# Nanobody replacements against cytochrome c4

Target, cytochrome c4 from Pseudomonadota: MKNFLIALLLLGFLTSSTAGTPAKTALCAACHGQQGQSTNPEWPSLAGQHASYLIKQLQDFQQAKTRNALTMTGLSSSLSETEIKELAEFYARQHLPKGSTPEKYLKRGELLYRGGDFAKHITACIACHGPQGTGNAQAGFPVLTGQHAQYTIQQLQAFKDGKRSNDLNSIMRDISARMSQEDMEAVAYYVQGLH

Starting nanobody, numbered sequentially like the target: EVKLVESGGGLVQPGGSLRLSCAASGSLFNFVLIGWYRQTPGKQRDLVADIFLAGELLYGDSVKGRFTISRDNTKNTVYLQMNSLKPEDTAVYYCYGLANSAKEYWGQGTQVTVSS

A model of the two together, with the target as the first chain:
Amino acid sequence: MKNFLIALLLLGFLTSSTAGTPAKTALCAACHGQQGQSTNPEWPSLAGQHASYLIKQLQDFQQAKTRNALTMTGLSSSLSETEIKELAEFYARQHLPKGSTPEKYLKRGELLYRGGDFAKHITACIACHGPQGTGNAQAGFPVLTGQHAQYTIQQLQAFKDGKRSNDLNSIMRDISARMSQEDMEAVAYYVQGLH
Amino acid sequence: EVKLVESGGGLVQPGGSLRLSCAASGSLFNFVLIGWYRQTPGKQRDLVADIFLAGELLYGDSVKGRFTISRDNTKNTVYLQMNSLKPEDTAVYYCYGLANSAKEYWGQGTQVTVSS
């Protein structure tokens, strides 16, 4: 009686047990989440953001001239061009974050996002970022869908103050210059709820 | 209120060594990262070294291979071992902590001077 069926399955089968996660995502995960879905509203989600936008932001942080944040400038300075591209492509293919819009912001936020404000000369956000906040990779308009409202408010304020100036042709600086704090809150919470 | 207190700075000759300490008034587990930045007059603060909560290490290019960051979680203290010191390492060294709340904390700084 011979039932010594040797499981000599040749282990040439282990060729692809771990693919596609760049090693340096470990440096990013503490703030941005392992898949780029941040759980702290002060730190942006990276999941589903356009790779070209992420590449540009990391390069602008490296230069520390038009966008500067102490931690991101320090971290990005340790990244090669190849690592930047790998990280950006990894996060770009992750699922978009999901958030919600508190009821108090729905009316003003929607009006600002879809129609702007003629009296204040605020351009409609939808014109560049699209009806669902998916932006335009080739134009350099980032995804806003599901982004934390607190982060969005901070960036609008940084554009308004000139602390962030890496926007093409000053387009975000010009828009944010015309917004009140209440306008920034309303639209930021509106985009947090886009899906 | 979290406080970060540096010590161990001083004057040293080129090729020498120093060890900086940063004592936190609370648990190091309250930080997503903690580490060291340095500043020379007229320049921005530059990354020297960070240690992340999970233990990942990050070094500035100019100090990689010469400096080593470490921590003692039981003493709530972060260390910077600086070896093979060069005149260009002369700066004020600041302990920096980024809390889980996203709040940033800075020490008062300690002077390191490398000169013959």
């Amino acid at each position: 009686m011979k039932n010594f069926l040797i499981a000599l399955l040749l282990l040439g089968f282990l060729t692809s047990s771990t693919a596609g996660t760049p090693a340096k995502t470990a440096l990013c995960a503490a703030c941005h989440g392992q898949q780029g879905q941040s759980t702290n509203p002060e730190w942006p989600s990276l999941a589903g953001q356009h790779a070209s936008y992420l590449i540009k932001q990391l390069q602008d942080f490296q230069q520390a001239k038009t966008r500067n944040a102490l931690t991101m400038t320090g971290l990005s300075s340790s990244l090669s061009e190849t690592e930047i591209k790998e990280l950006a492509e990894f996060y770009a293919r992750q699922h978009l974050p999901k958030g919600s819009t508190p009821e108090k912001y729905l009316k003003r936020g929607e009006l600002l996002y879809r129609g702007g404000d003629f009296a204040k000369h605020i351009t409609a956000c939808i014109a560049c970022h699209g009806p669902q906040g998916t932006g335009n990779a080739q134009a350099g308009f980032p995804v806003l869908t599901g982004q934390h409202a607190q982060y969005t408010i901070q960036q609008l304020q940084a554009f308004k103050d000139g602390k962030r100036s890496n926007d093409l042709n000053s387009i975000m600086r010009d828009i944010s210059a015309r917004m009140s704090q209440e306008d920034m809150e309303a639209v930021a919470y509106y985009v947090q709820g886009l899906h | 209120e979290v406080k970060l207190v540096e010590s161990g700075g001083g004057l040293v000759q080129p090729g020498g060594s120093l060890r900086l300490s940063c004592a936190a008034s609370g648990s190091l587990f309250n930080f997503v990262l903690i580490g060291w930045y340095r500043q020379t007059p007229g320049k921005q603060r530059d990354l020297v070294a960070d240690i992340f909560l999970a233990g990942e290490l990050l070094y500035g290019d100019s100090v990689k291979g010469r400096f080593t960051i470490s921590r003692d979680n039981t003493k709530n203290t972060v260390y910077l071992q600086m070896n093979s010191l060069k005149p260009e390492d002369t700066a004020v060294y600041y302990c920096y902590g980024l809390a889980n709340s996203a709040k940033e904390y800075w020490g008062q700084g300690t002077q390191v001077t490398v000169s013959s």

All structures and binding effects here are computational predictions, and none was measured in an experiment.

## The CDR3 loop and the target's helices

I'd call Ala102Pro, the first variant, a predicted loser against the starting design. In the binder's CDR3, alanine lay against the target's Glu42 and Trp43, and proline kept both while adding Asn40. The contacts did not explain the loss, though proline's rigid ring may have strained the loop.

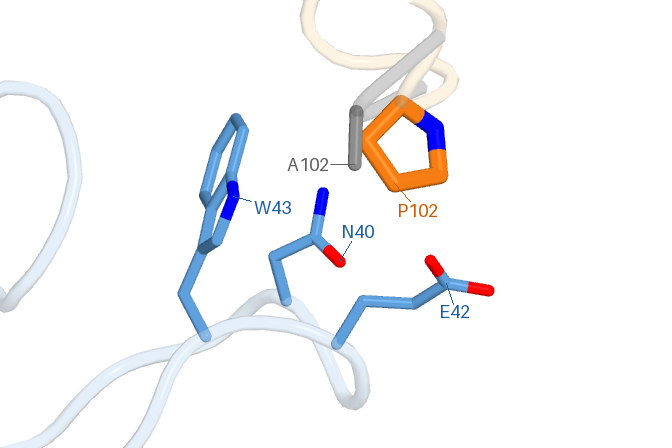
Ala102Pro beside the target's Asn40, Glu42 and Trp43, with the old side chain gray, the new one orange and target residues blue. Here and below, any dashes link polar atoms that lie close in one sampled model; the text counts only contacts that most of the models share.

Bearing the Phe52Ile replacement in CDR2, the binder was predicted to bind more strongly. Phenylalanine had rested on the target's Leu27, whereas isoleucine only grazed Ala26, Leu27 and Leu75. Since contact became lighter, a compact hydrophobic side chain may simply have fitted better beside these helices. This became the best design so far.

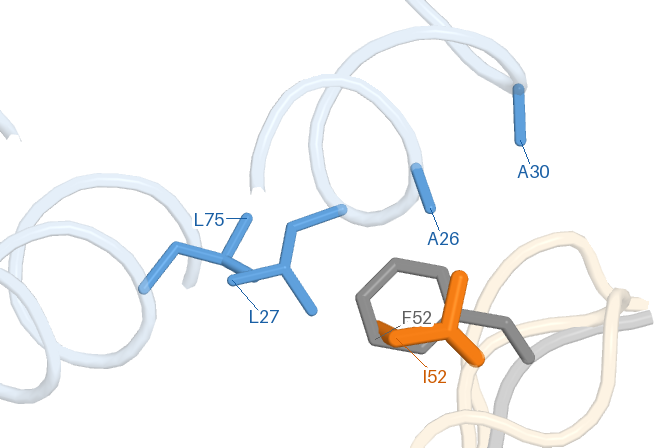
Phe52Ile with the target's Ala26, Leu27, Ala30 and Leu75.

Tyr96Arg, at the base of CDR3, rendered the binder about equally potent in the prediction. Tyrosine had lain against the target's Leu70 and Thr71, while arginine stayed against Leu70 and hydrogen-bonded to Thr71. Both combine a nonpolar stretch with a polar tip, which may explain the even trade. Tyrosine was kept.

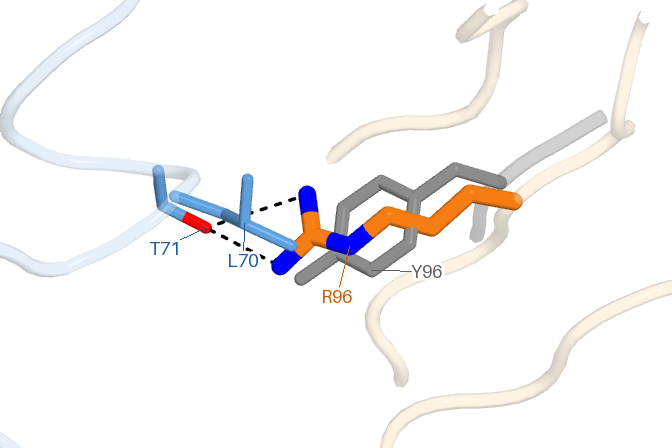
Tyr96Arg with the target's Leu70 and Thr71.

The predicted outcome for Ala102Pro, now compared with the Ile52 design, was a large loss. Proline touched the target's Glu42 and Trp43 just as alanine had, so contacts again offered no explanation. Losing on both backgrounds suggested that the loop needed alanine's backbone freedom or its amide hydrogen.

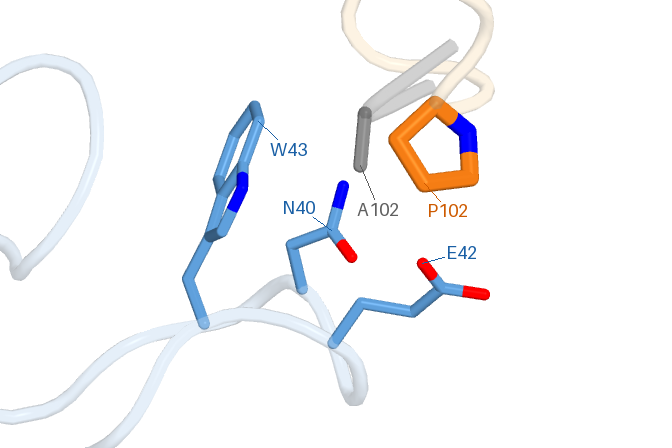
Ala102Pro with the target's Asn40, Glu42 and Trp43.

## CDR2 and CDR3 together

Relative to the best design so far, Glu56Thr, Leu58Tyr and Ala102Pro together seemed to strongly disfavor the modelled complex. In CDR2, Glu56 had contacted the target's Ala26 and Leu27, and Leu58 had contacted Leu27 and Leu75. The variant could not be placed reliably on the target. Proline was already a liability alone, so this said little about the CDR2 replacements.

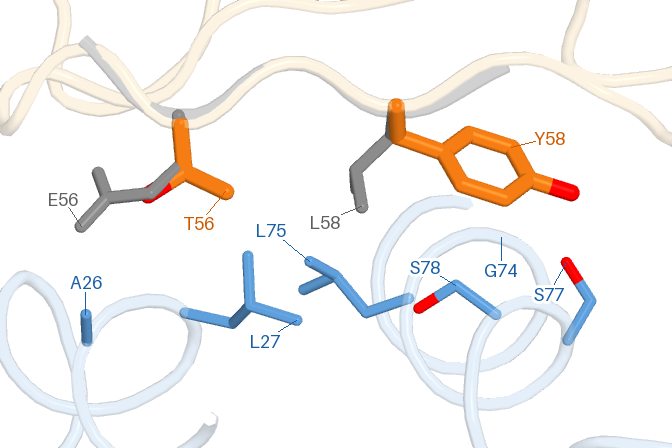
Leu58Tyr and Glu56Thr laid onto the earlier design's pose, near the target's Ala26, Leu27, Gly74, Leu75, Ser77 and Ser78.

After Glu56Pro, Leu58Arg and Ala102Leu, the predicted affinity was far lower, and no dependable binding geometry emerged. The variant stiffened CDR2, put a charge where leucine had met the target's Leu27 and Leu75, and added bulk near its Trp43. Any of these could have been responsible.

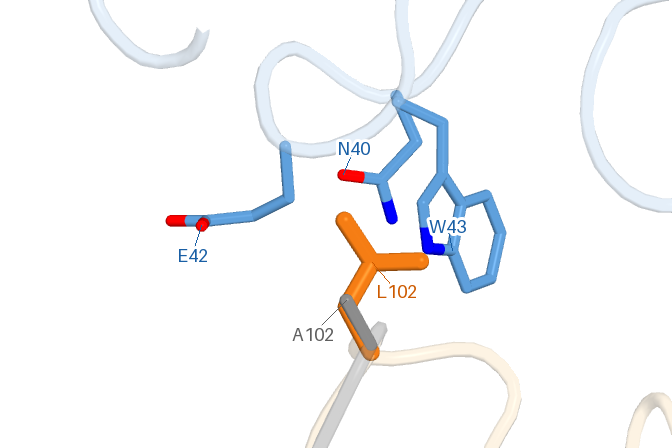
Ala102Leu laid onto the earlier design's pose, by the target's Asn40, Glu42 and Trp43.

I'd call the combination of Ile52Val, Tyr96Trp, Asn100Asp and Ser101Gly a heavy loser in the prediction. The binder's Asn100 had made a backbone hydrogen bond to the target's Asn40, and Ser101 had brushed Asn40 and Glu42. These residues changed along with both helix-facing side chains, and the uncertain placement left no way to assign blame. Phe52Ile remained the only replacement carried forward.

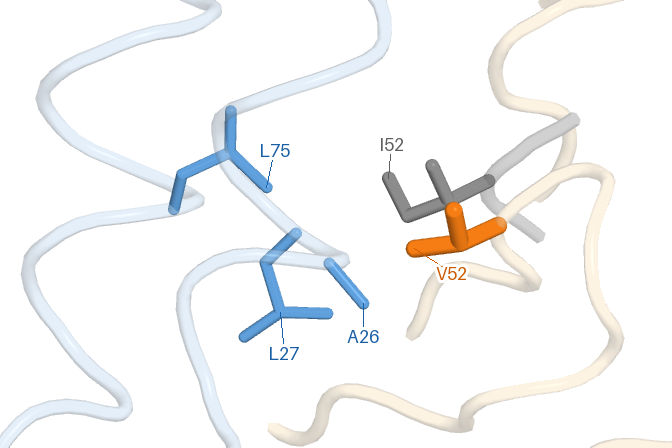
Ile52Val with the target's Ala26, Leu27 and Leu75.

## The CDR1 edge and the target's Thr71 and Asn40

Bearing Asn30Ser, Leu53Ala and Tyr96Arg, the binder was expected to bind more strongly. Position 30 in CDR1 had no persistent contact before or after. In CDR2, Ala53 lightly touched the target's Ala30, where leucine had made no lasting contact. Arg96 traded tyrosine's packing against Leu70 and Thr71 for a hydrogen bond to Thr71.

Arginine alone had been neutral, so the smaller peripheral residues probably contributed, although neither was isolated. All three replacements entered the best design so far.

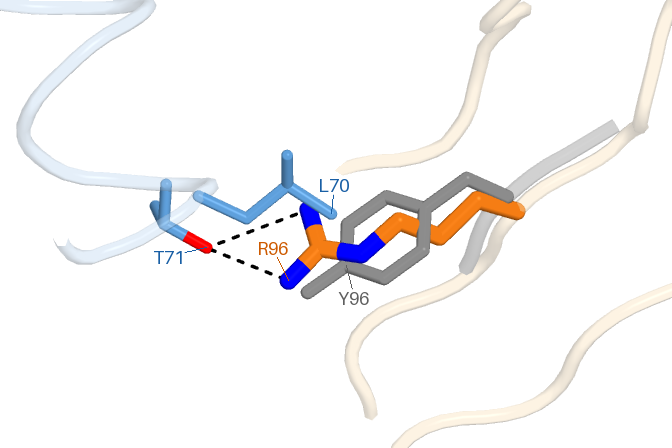
Tyr96Arg with the target's Leu70 and Thr71.

Asn100Asp rendered the binder less potent in the prediction and was dropped. The backbone hydrogen bond to the target's Asn40 survived, so the contacts did not account for the loss. Aspartate has nearly the shape of asparagine, which suggested that its negative charge was unwelcome, perhaps because of the target's Glu42 on the same loop.

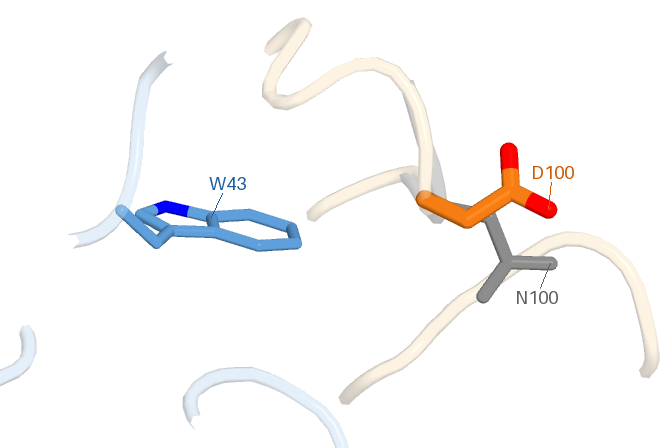
Asn100Asp with the target's Trp43.

## Around the target's Leu27, Leu70 and Leu75

For Ile52Tyr, Glu56Met, Arg96Gln and Glu104Trp, the computed outcome against the best design so far was a large loss. The original residues had respectively met the target's Leu75, met Leu27, bonded to Thr71 and skimmed Leu70. The variant's position on the target was unresolved. Crowding by the new aromatic rings was one possible cause.

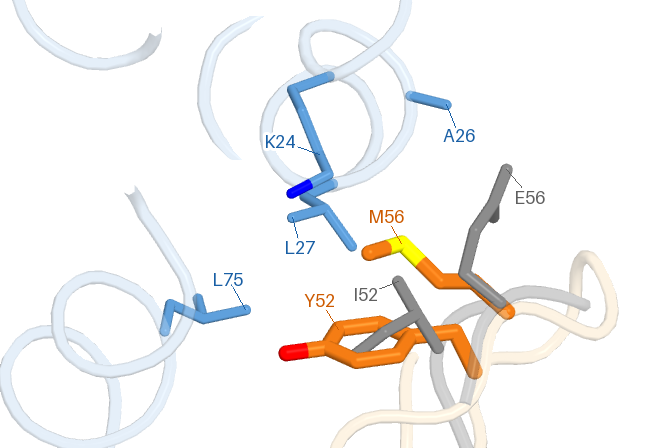
Ile52Tyr and Glu56Met laid onto the earlier design's pose, near the target's Lys24, Ala26, Leu27 and Leu75.

Ile52Tyr, Arg96Glu and Asn100Val also seemed to strongly disfavor formation of the modelled complex, leaving no trustworthy arrangement to inspect. The variant restored a ring at position 52, reversed the charge facing the target's Thr71 and put a branched residue at the bond to Asn40. This fitted a preference for a compact residue 52 without proving it.

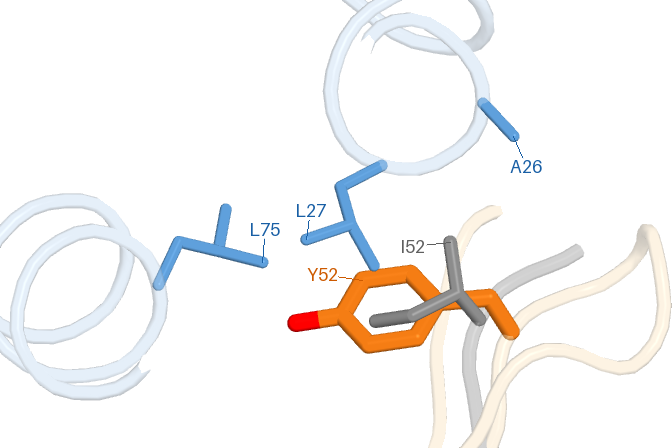
Ile52Tyr laid onto the earlier design's pose, by the target's Ala26, Leu27 and Leu75.

After Leu58Tyr, Arg96Thr, Leu98Val and Asn100Met, the expected affinity was far lower, again without a reliable model of the complex. Shorter side chains at binder positions 96 and 98 may have fallen short of the target's Thr71 and Trp43, but the individual effects could not be separated.

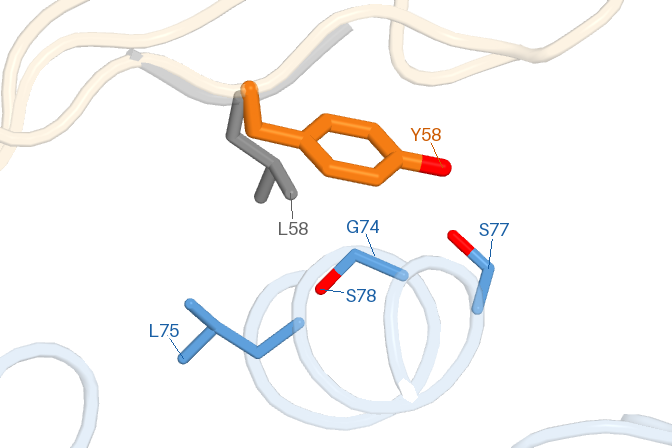
Leu58Tyr laid onto the earlier design's pose, by the target's Gly74, Leu75, Ser77 and Ser78.

## The target's Gly74 to Ser78 stretch and the neighboring loops

I'd call Phe29Ser, Ala54Gly, Glu56Thr and Leu58Tyr, taken together, a predicted winner. Position 29 stayed without a lasting contact, Gly54 gave up a faint one with the target's Ala26, and Thr56 lay against Ala26 where glutamate had met Leu27.

Leu58 had contacted only the target's Leu75. Tyr58 spanned Leu27, Leu75 and Ser78 and hydrogen-bonded to Ser77 and the Gly74 backbone, a plausible use of both ring and hydroxyl. The binder's Leu47, Ile52 and Asp61 also gained contacts with the target's Leu75, Leu27 and Ser78, respectively. All four replacements were carried forward, suggesting that the earlier losses involving Tyr58 arose from accompanying replacements or a different background.

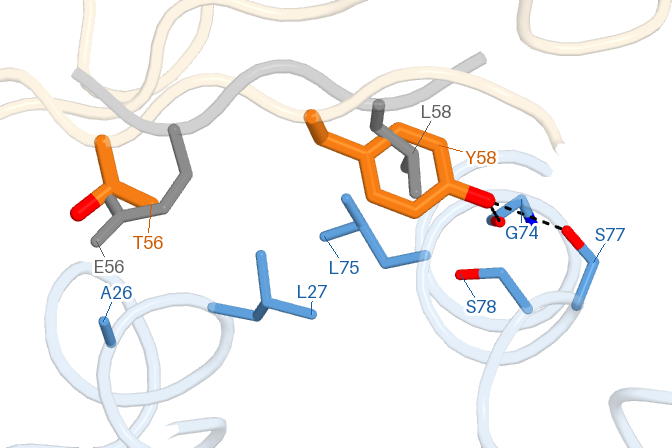
Leu58Tyr and Glu56Thr with the target's Ala26, Leu27, Gly74, Leu75, Ser77 and Ser78.

Bearing Ala99Gly in CDR3, the binder was predicted to bind with about the same strength. Both residues only brushed the target's Trp43, so the methyl group apparently contributed little. Alanine stayed.

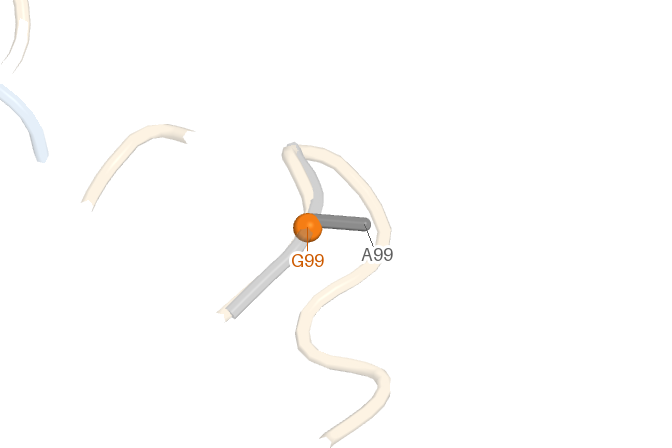
Ala99Gly, with no target residue close enough to be drawn.

Tyr58Leu rendered the binder less potent in the prediction. Leucine kept the target's Leu75 but lost Leu27, Ser78 and both hydrogen bonds. The contacts from the binder's Leu47 to Leu75 and Asp61 to Ser78 also disappeared, and a new one from Arg96 to Leu70 did not compensate. This reversion isolated tyrosine's contribution, and Tyr58 was retained.

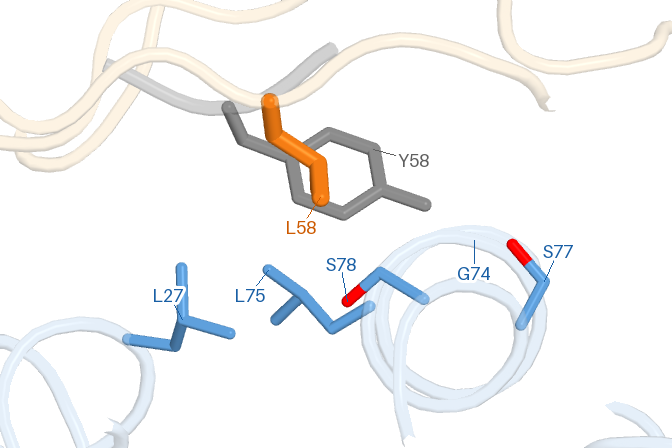
Tyr58Leu with the target's Leu27, Gly74, Leu75, Ser77 and Ser78.

The predicted outcome for Thr56Trp, against the best design so far, was a large loss. Both side chains lay against the target's Ala26, so the contacts left the drop unexplained. Glutamate and threonine had both been accommodated, suggesting that the rigid indole was too bulky here.

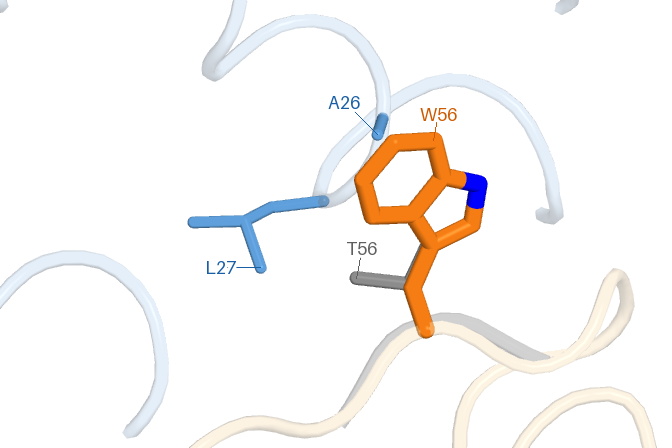
Thr56Trp with the target's Ala26 and Leu27.

## The whole interface

The best design overall carried Phe29Ser, Asn30Ser, Phe52Ile, Leu53Ala, Ala54Gly, Glu56Thr, Leu58Tyr and Tyr96Arg. It was predicted to bind far better than the starting nanobody, with a confidently modelled interface.

Final design: EVKLVESGGGLVQPGGSLRLSCAASGSLSSFVLIGWYRQTPGKQRDLVADIIAGGTLYYGDSVKGRFTISRDNTKNTVYLQMNSLKPEDTAVYYCRGLANSAKEYWGQGTQVTVSS

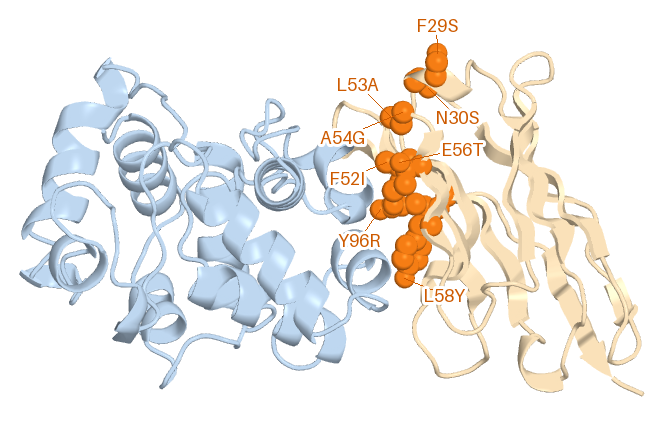
The final complex, with the target pale blue, the binder pale orange and side chains that differ from the start as orange spheres.

The predictions favored a binder that covered the target's Leu27 and Leu75 while bonding to the polar groups beside them. Tyrosine at binder position 58 did both and, with a compact isoleucine at 52, had the clearest support. At 96, tyrosine and arginine each offered a long side chain with a polar tip for the target's Thr71. Small residues at 29, 30, 53, 54 and 56 were favored only in groups.

The binder's Val32, Leu98 and Ala102 covered the target's Trp43, and the backbone of Asn100 bonded to Asn40. From the framework, Tyr37 and Trp106 met the target's Leu70, Leu47 met Gly74 and Leu75, Asp61 met Ser78, and Gln44 bonded to Asn68, though none of these framework residues was varied.

The predictions argued against proline at binder position 102, aspartate at 100, tryptophan at 56, and a return to phenylalanine at 52 or leucine at 58. They favored keeping the CDR3 tip intact, since every variant that altered position 100 or 102 fared worse.